Client: A methionine on one of my target's helices sits in the site, near leucines on the adjoining loops. The protein is an antibiotic biosynthesis monooxygenase from Anaerolineae, possibly just one domain of it, and the binder is a nanobody.

The target sequence is: MAYIYQVSFDIKPEQMNQIEIGASLERTAGYLRTLLPEAPGFITVRAMYALDYQESIHIVVETAWQTWDDLEGHRHSALAEDKVLMEFQPHISLQHLTVHLYEDMA

The starting nanobody is: QVQLQESGGGLVQAGGSLRLSCVASGRSIRRHLVVWFRQAPGKERKFVAAILGSITNYAESVKGRFTISRDNAKNTVHLQMNSLKPEDTAVYYCHSLDMFDGKQYWGKGTQVTVSS

Computed backbone of the complex, before any changes:
């Protein structure tokens, strides 16, 4: 089983076009895949954006961890938040940002 | 558990300044997303400014006039409001989101009134 840390947030379409969002997501995922393999228990990272939004574009970034303790150890690192969210600044709507923790039952 | 208390509101003339504080008790909000919202009578609550770590975010209507900052030693977030206008009149609310578990907390609000 894996433990998932999920951050999601919105970008207004007038602030970034779809090509810019895709490029930012590729850079975010690539950057995290470069840094996180040294973190204990890291499994993978996914970065996604919703295709069905009309007023804002919903973006989801997830990291997966082998144990709860591995996930909790990662949360003390400011690096991921600073690096991930800075890719979308100034376009990010921080007011709509959410955080969820999941156990992946698959 | 986190409790948030806003202070620094009051009556000020247009063009004046106020500094709002959101003081947290219980636990540190160092790793929280902190957002100021405001609500004028009969209107929807609106976003004003947000801070997470070094990242700040402002509503277009306040950009250049308002500055959000944090003082982690005092477990406090500030909103410096300059060049105030009558349309800034509202109750200002502090909200925090724990970046670890997504739990959210609200203050009770502080009134800001800008007279012409």
């Amino acid at each position: 089983m894996a433990y998932i840390y999920q951050v999601s947030f919105d970008i207004k379409p007038e602030q970034m076009n779809q090509i810019e969002i895709g490029a930012s997501l590729e850079r975010t995922a690539g950057y995290l895949r470069t840094l996180l393999p040294e973190a204990p228990g890291f499994i993978t990272v996914r970065a996604m954006y919703a295709l069905d939004y009309q007023e804002s574009i919903h973006i989801v970034v997830e990291t997966a961890w082998q144990t709860w303790d591995d996930l909790e150890g990662h949360r003390h690192s400011a690096l991921a938040e600073d690096k991930v969210l800075m890719e979308f600044q100034p376009h990010i709507s921080l007011q709509h940002l959410t955080v969820h923790l999941y156990e992946d039952m698959a | 558990q986190v409790q948030l208390q806003e202070s620094g509101g009051g009556l000020v003339q247009a063009g004046g300044s106020l500094r709002l504080s959101c003081v947290a008790s219980g636990r540190s909000i160092r790793r929280h997303l902190v957002v100021w919202f405001r609500q004028a009578p009969g209107k929807e609550r609106k976003f004003v400014a947000a801070i997470l770590g070094s990242i700040t975010n402002y509503a277009e209507s306040v950009k250049g006039r308002f500055t959000i900052s944090r003082d982690n030693a005092k477990n406090t977030v500030h909103l410096q409001m300059n060049s105030l206008k009558p349309e800034d009149t509202a109750v200002y609310y502090c909200h925090s989101l724990d970046m670890f578990d997504g739990k959210q907390y609200w203050g009770k609000g502080t009134q800001v009134t800008v007279s012409s």

Consultant: Numbering runs sequentially along each chain, not by an antibody scheme. Nothing here comes from an assay: structures and binding effects alike are a model's predictions.

That methionine is the target's Met86, which the binder's CDR2 Ile55 touches along with Leu85 and Gln89. The binder's Leu33, Ala50 and Asn57 gather around target Leu94. In CDR3, Met99 makes a backbone hydrogen bond to target Tyr5, and Phe100 rests against target Glu72 and Arg75. This design begins as the current lead, against which each candidate is judged.

Client: What do R31W and V35Y do together?

Consultant: They are predicted to weaken binding greatly. In CDR1, Arg31 lies against target Ala78, while Val35 has no stable partner. With both aromatics in place, no reliable pose emerges. Their bulk may be hard to accommodate, but neither can be blamed individually.

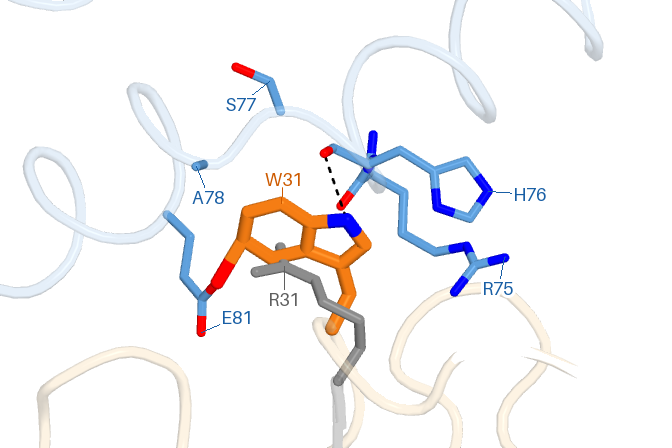
R31W near target Arg75, His76, Ser77, Ala78 and Glu81, with the old side chain gray, the new one orange and target residues blue. The close-ups each come from a single predicted structure, whose polar contacts are dashed; the text goes by what most predictions agree on, which may be fewer bonds.

Client: And R31H alone?

Consultant: The predicted effect is negative. The nanobody adopts another pose, where His31 packs against and hydrogen-bonds to target Tyr49 instead of meeting Ala78. A new hydrogen bond need not help if the whole interface rearranges around it.

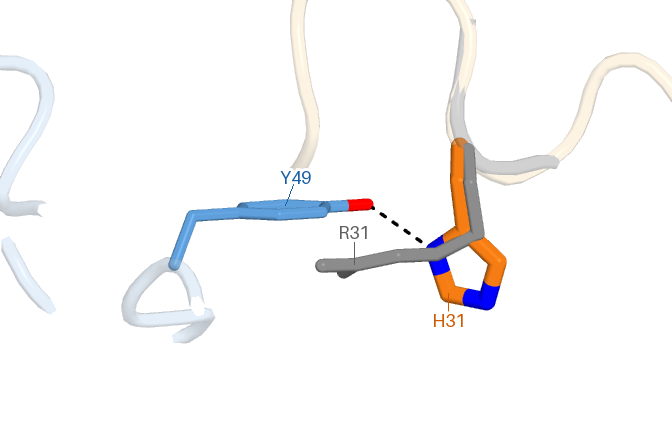
R31H beside target Tyr49, with the old binder laid onto the new pose.

Client: How about L33I with D98Y?

Consultant: That pair is predicted to diminish binding sharply. CDR1's Leu33 rests on target Leu94 and Leu97, and CDR3's Asp98 only grazes target Val99. The candidate has no dependable pose, and either the altered branching at 33 or the large ring at 98 could be responsible.

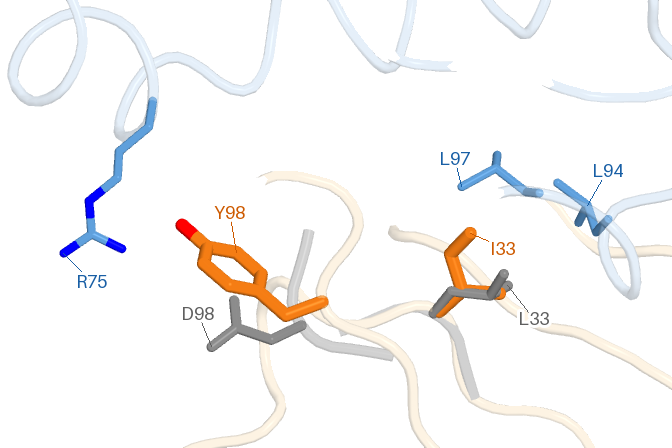
L33I and D98Y laid onto the earlier pose, with target Arg75, Leu94 and Leu97.

Client: What about D101E in CDR3?

Consultant: Its predicted effect is strongly negative. Asp101 merely brushes target Val99 and Leu101, yet adding one methylene leaves no credible pose. Those contacts don't explain it; perhaps aspartate helps shape the loop.

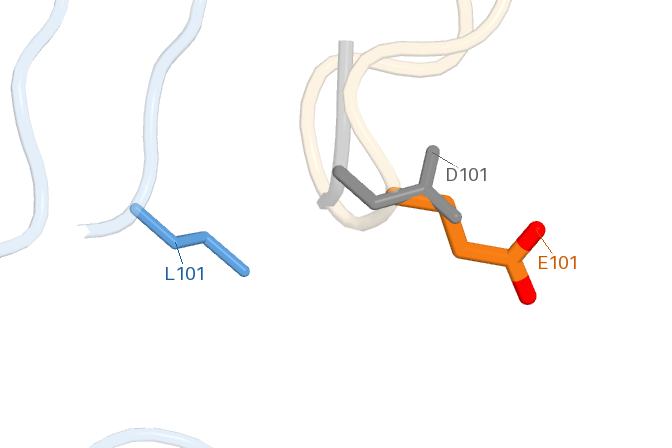
D101E laid onto the earlier pose, beside target Leu101.

Client: What happens with D98I?

Consultant: It is predicted to weaken binding severely. Replacing an aspartate at the edge of target Val99 with a hydrophobic residue sounds reasonable, but the complex can no longer be placed with confidence. A bulky, branched side chain may not suit this part of CDR3.

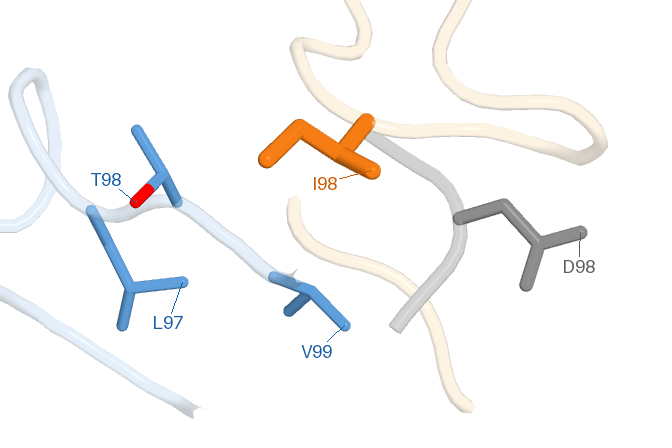
D98I laid onto the earlier pose, with target Leu97, Thr98 and Val99.

Client: And L33S with L97Y?

Consultant: The predicted effect is heavily negative. The binder's Leu33 and CDR3 Leu97 both touch the target's own Leu97, and no trustworthy pose survives their replacement. Serine may remove useful nonpolar surface, or tyrosine may crowd the patch.

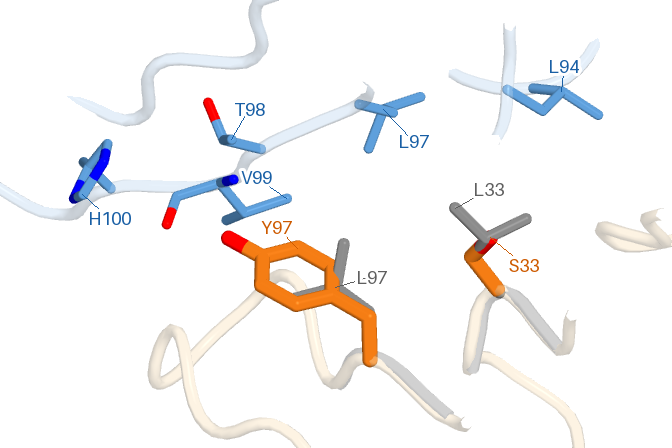
L97Y and L33S laid onto the earlier pose, with target Leu94, Leu97, Thr98, Val99 and His100.

Client: How does R31N fare?

Consultant: It is predicted to diminish binding greatly. Arg31 reaches target Ala78, whereas the Asn31 candidate has no convincing pose. Taken with histidine and tryptophan, this suggests that arginine's flexible reach or positive charge matters here.

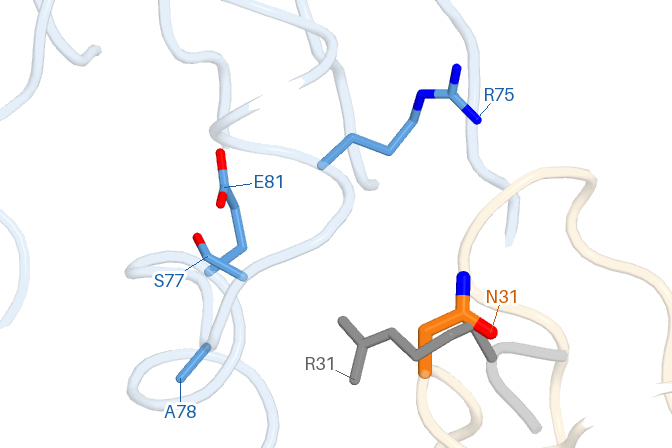
R31N with target Arg75, Ser77, Ala78 and Glu81.

Client: What does D98S do?

Consultant: It is predicted to strengthen binding greatly, and becomes the current lead. Serine skims target Val99 just as aspartate does, while the binder's Asn57 gains packing against target Met86. The benefit therefore looks indirect. Given the isoleucine and tyrosine candidates, I infer that CDR3 prefers something small and uncharged here.

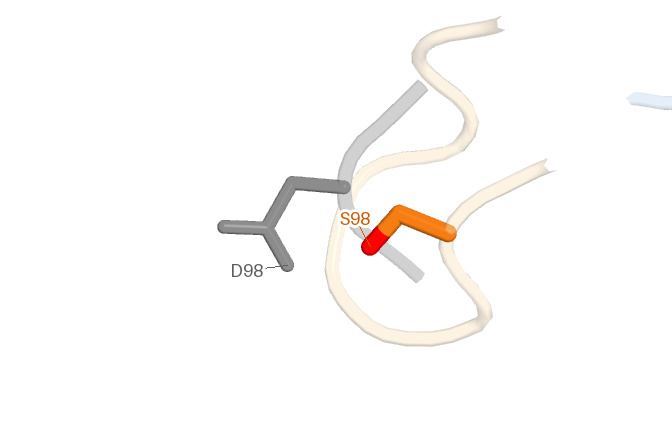
D98S, with no target residue close enough to be drawn.

Client: With Ser98 kept, what about L97V and F100L?

Consultant: Together they are predicted to boost binding, so both enter the current lead. Val97 still meets target Leu97. Leu100 keeps what Phe100 has in the Ser98 design: a backbone hydrogen bond to target Arg75 and packing on Arg75 and His76. Between them, the binder's Met99 gains contact with target Val7. Smaller neighbours may let it settle, though the credit can't be divided.

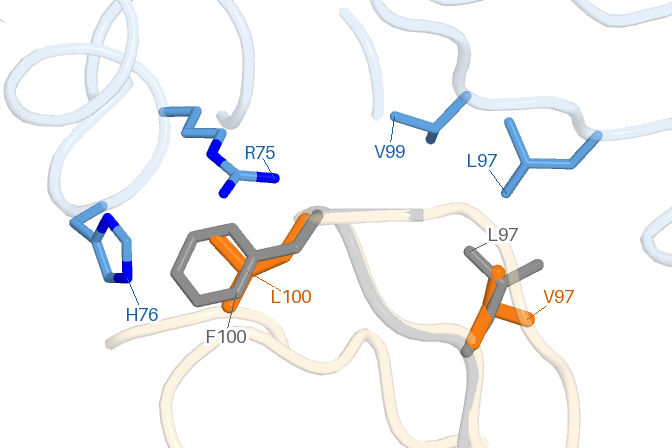
F100L and L97V with target Arg75, His76, Leu97 and Val99.

Client: How do R30S and A50D turn out?

Consultant: They are predicted to weaken binding substantially. In the current lead, CDR1's Arg30 hydrogen-bonds to the backbone of target His76, and CDR2's Ala50 packs against target Gln89. Ser30 holds no steady contact, and Asp50 only brushes target Leu94 and Gln95.

The pose also shifts. The binder's Arg31 loses target His76 and its salt bridge to Asp82, and its Leu33 leaves Met86. Either the missing arginine or a charge beside a largely nonpolar patch could be the cause.

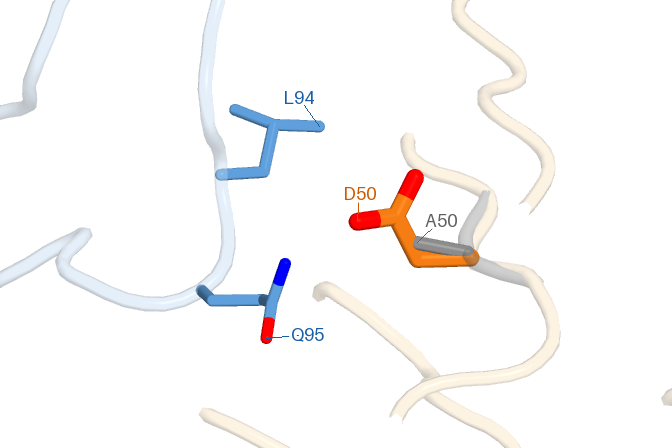
A50D with target Leu94 and Gln95, the old binder laid onto the new pose.

Client: What about I55D and N57W in CDR2?

Consultant: The predicted effect is strongly negative. Ile55 lies across target Asp82, Lys83 and Met86, while Asn57 packs on Met86 and hydrogen-bonds to its backbone and to Gln89. The candidate yields no reliable pose. Aspartate would put like charges together near Asp82, and tryptophan can't reproduce asparagine's amide, so both are suspects.

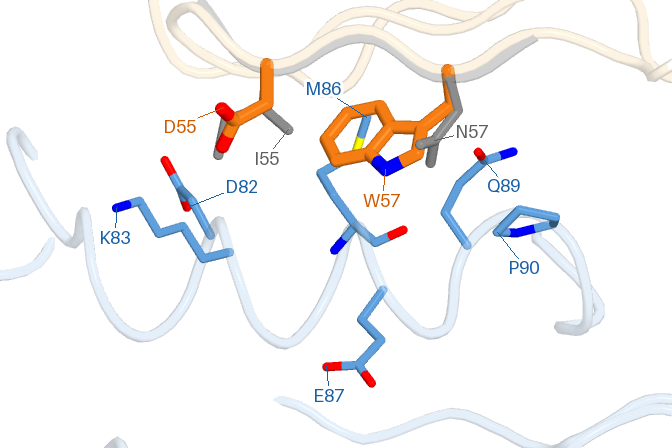
N57W and I55D laid onto the earlier pose, with target Asp82, Lys83, Met86, Glu87, Gln89 and Pro90.

Client: And A50I with L52I, also in CDR2?

Consultant: They are predicted to diminish binding. Ile50 keeps target Gln89 and adds Met86; Ile52 keeps Asp82 and Met86 and adds Leu85. However, the binder's Leu33 trades target Met86 and Gln89 for Leu94, and its Asn57 loses the hydrogen bond to Met86's backbone. The new packing seems to displace more useful contacts.

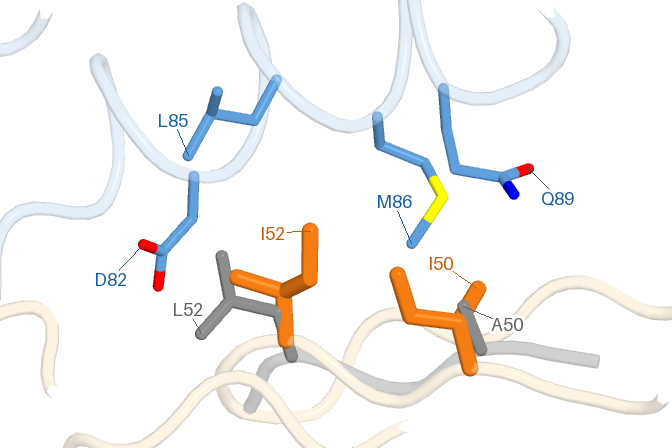
L52I and A50I with target Asp82, Leu85, Met86 and Gln89.

Client: What does V97T do?

Consultant: The predicted effect is positive, and Thr97 joins the current lead. Threonine has nearly valine's shape and still packs on target Leu97. The binder's Phe47 gains target Pro90, Met99 gains Val99, and Trp106 gains Leu94, which Val35 loses. This suggests a subtle reseating, though the contacts show no direct role for the hydroxyl.

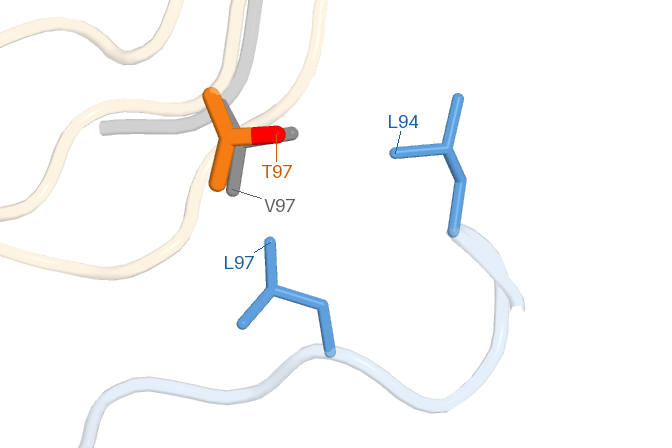
V97T with target Leu94 and Leu97.

Client: How about I51W?

Consultant: Predicted binding is essentially unchanged, so the current lead keeps Ile51. Either residue at this CDR2 position hardly reaches target Met86, so the larger ring apparently adds nothing to the interface.

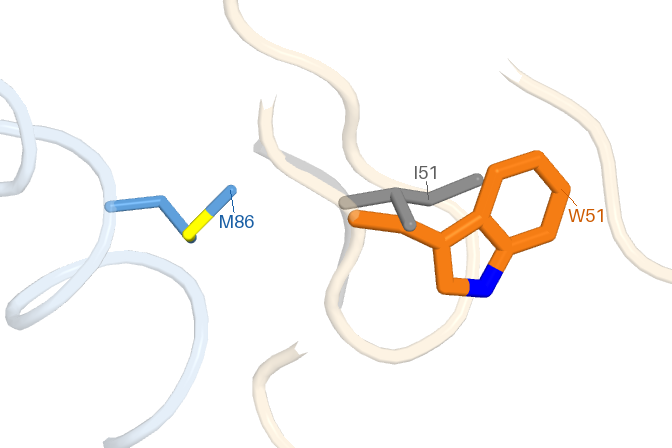
I51W beside target Met86.

Client: And H95D?

Consultant: It is predicted to weaken binding drastically. His95, at the base of CDR3, packs against target Leu94; with aspartate there is no dependable pose. A short, charged side chain is probably a poor partner for that leucine.

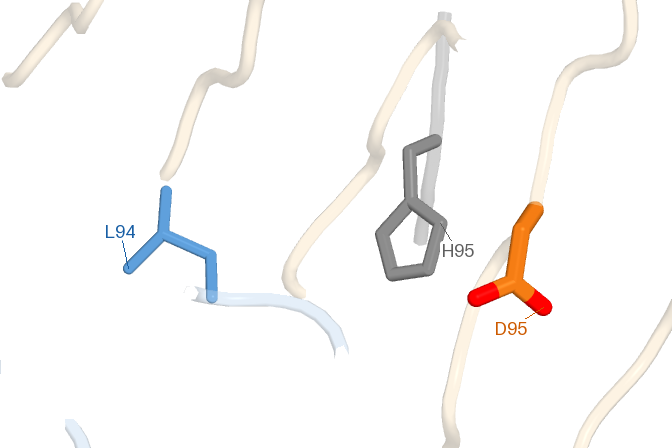
H95D beside target Leu94.

Client: What about G102D?

Consultant: The predicted effect is severely negative. CDR3's Gly102 scarcely touches target Val99, and the candidate can't be placed confidently. So light a contact explains little, but glycine may permit a turn that aspartate disfavors.

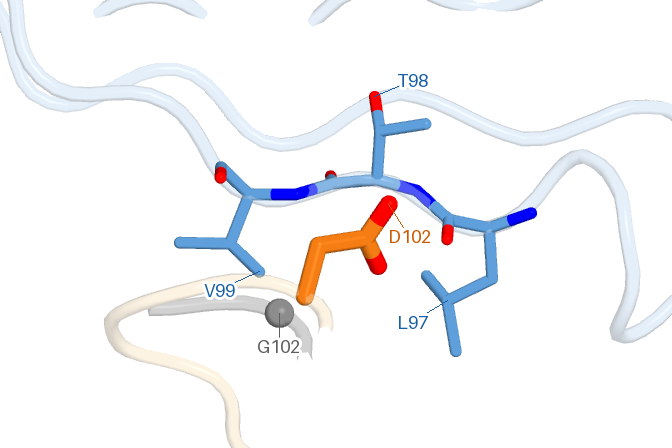
G102D laid onto the earlier pose, with target Leu97, Thr98 and Val99.

Client: Which design comes out best overall?

Consultant: The one carrying L97T, D98S and F100L, all in CDR3. It is predicted to bind far more strongly than the start, and its modelled interface is confident.

Its sequence is: QVQLQESGGGLVQAGGSLRLSCVASGRSIRRHLVVWFRQAPGKERKFVAAILGSITNYAESVKGRFTISRDNAKNTVHLQMNSLKPEDTAVYYCHSTSMLDGKQYWGKGTQVTVSS

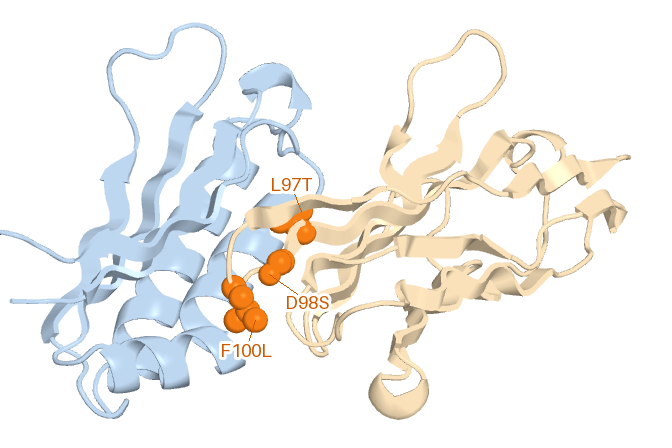
The whole final complex, with the target pale blue, the binder pale orange and side chains that differ from the start as orange spheres.

Client: So what does this target want from a binder?

Consultant: The predictions favor arginines at binder positions 30 and 31, which hydrogen-bond to the backbone of target His76 and Arg75 respectively, with Arg31 also pairing with Asp82. Around target Met86 they favor the nonpolar Leu33, Leu52 and Ile55, a small Ala50 against Gln89, and Asn57's amide for hydrogen bonding. Target Leu94 is covered by the binder's His95 and framework Phe37 and Trp106.

In CDR3 they favor a compact Thr97 against target Leu97 and a small, neutral Ser98. The binder's Met99 bonds through its backbone to target Tyr5 and packs against Val7, Leu85 and Val99, while Leu100 suffices against Arg75 and His76.

They argue against replacing the binder's Arg31, adding bulk at 98, putting an acid at 95, or altering Asp101 and Gly102, however slight their contacts look. With less certainty, since those edits come in pairs, they also disfavor acids at 50 and 55 and larger side chains at 50, 57 and 97.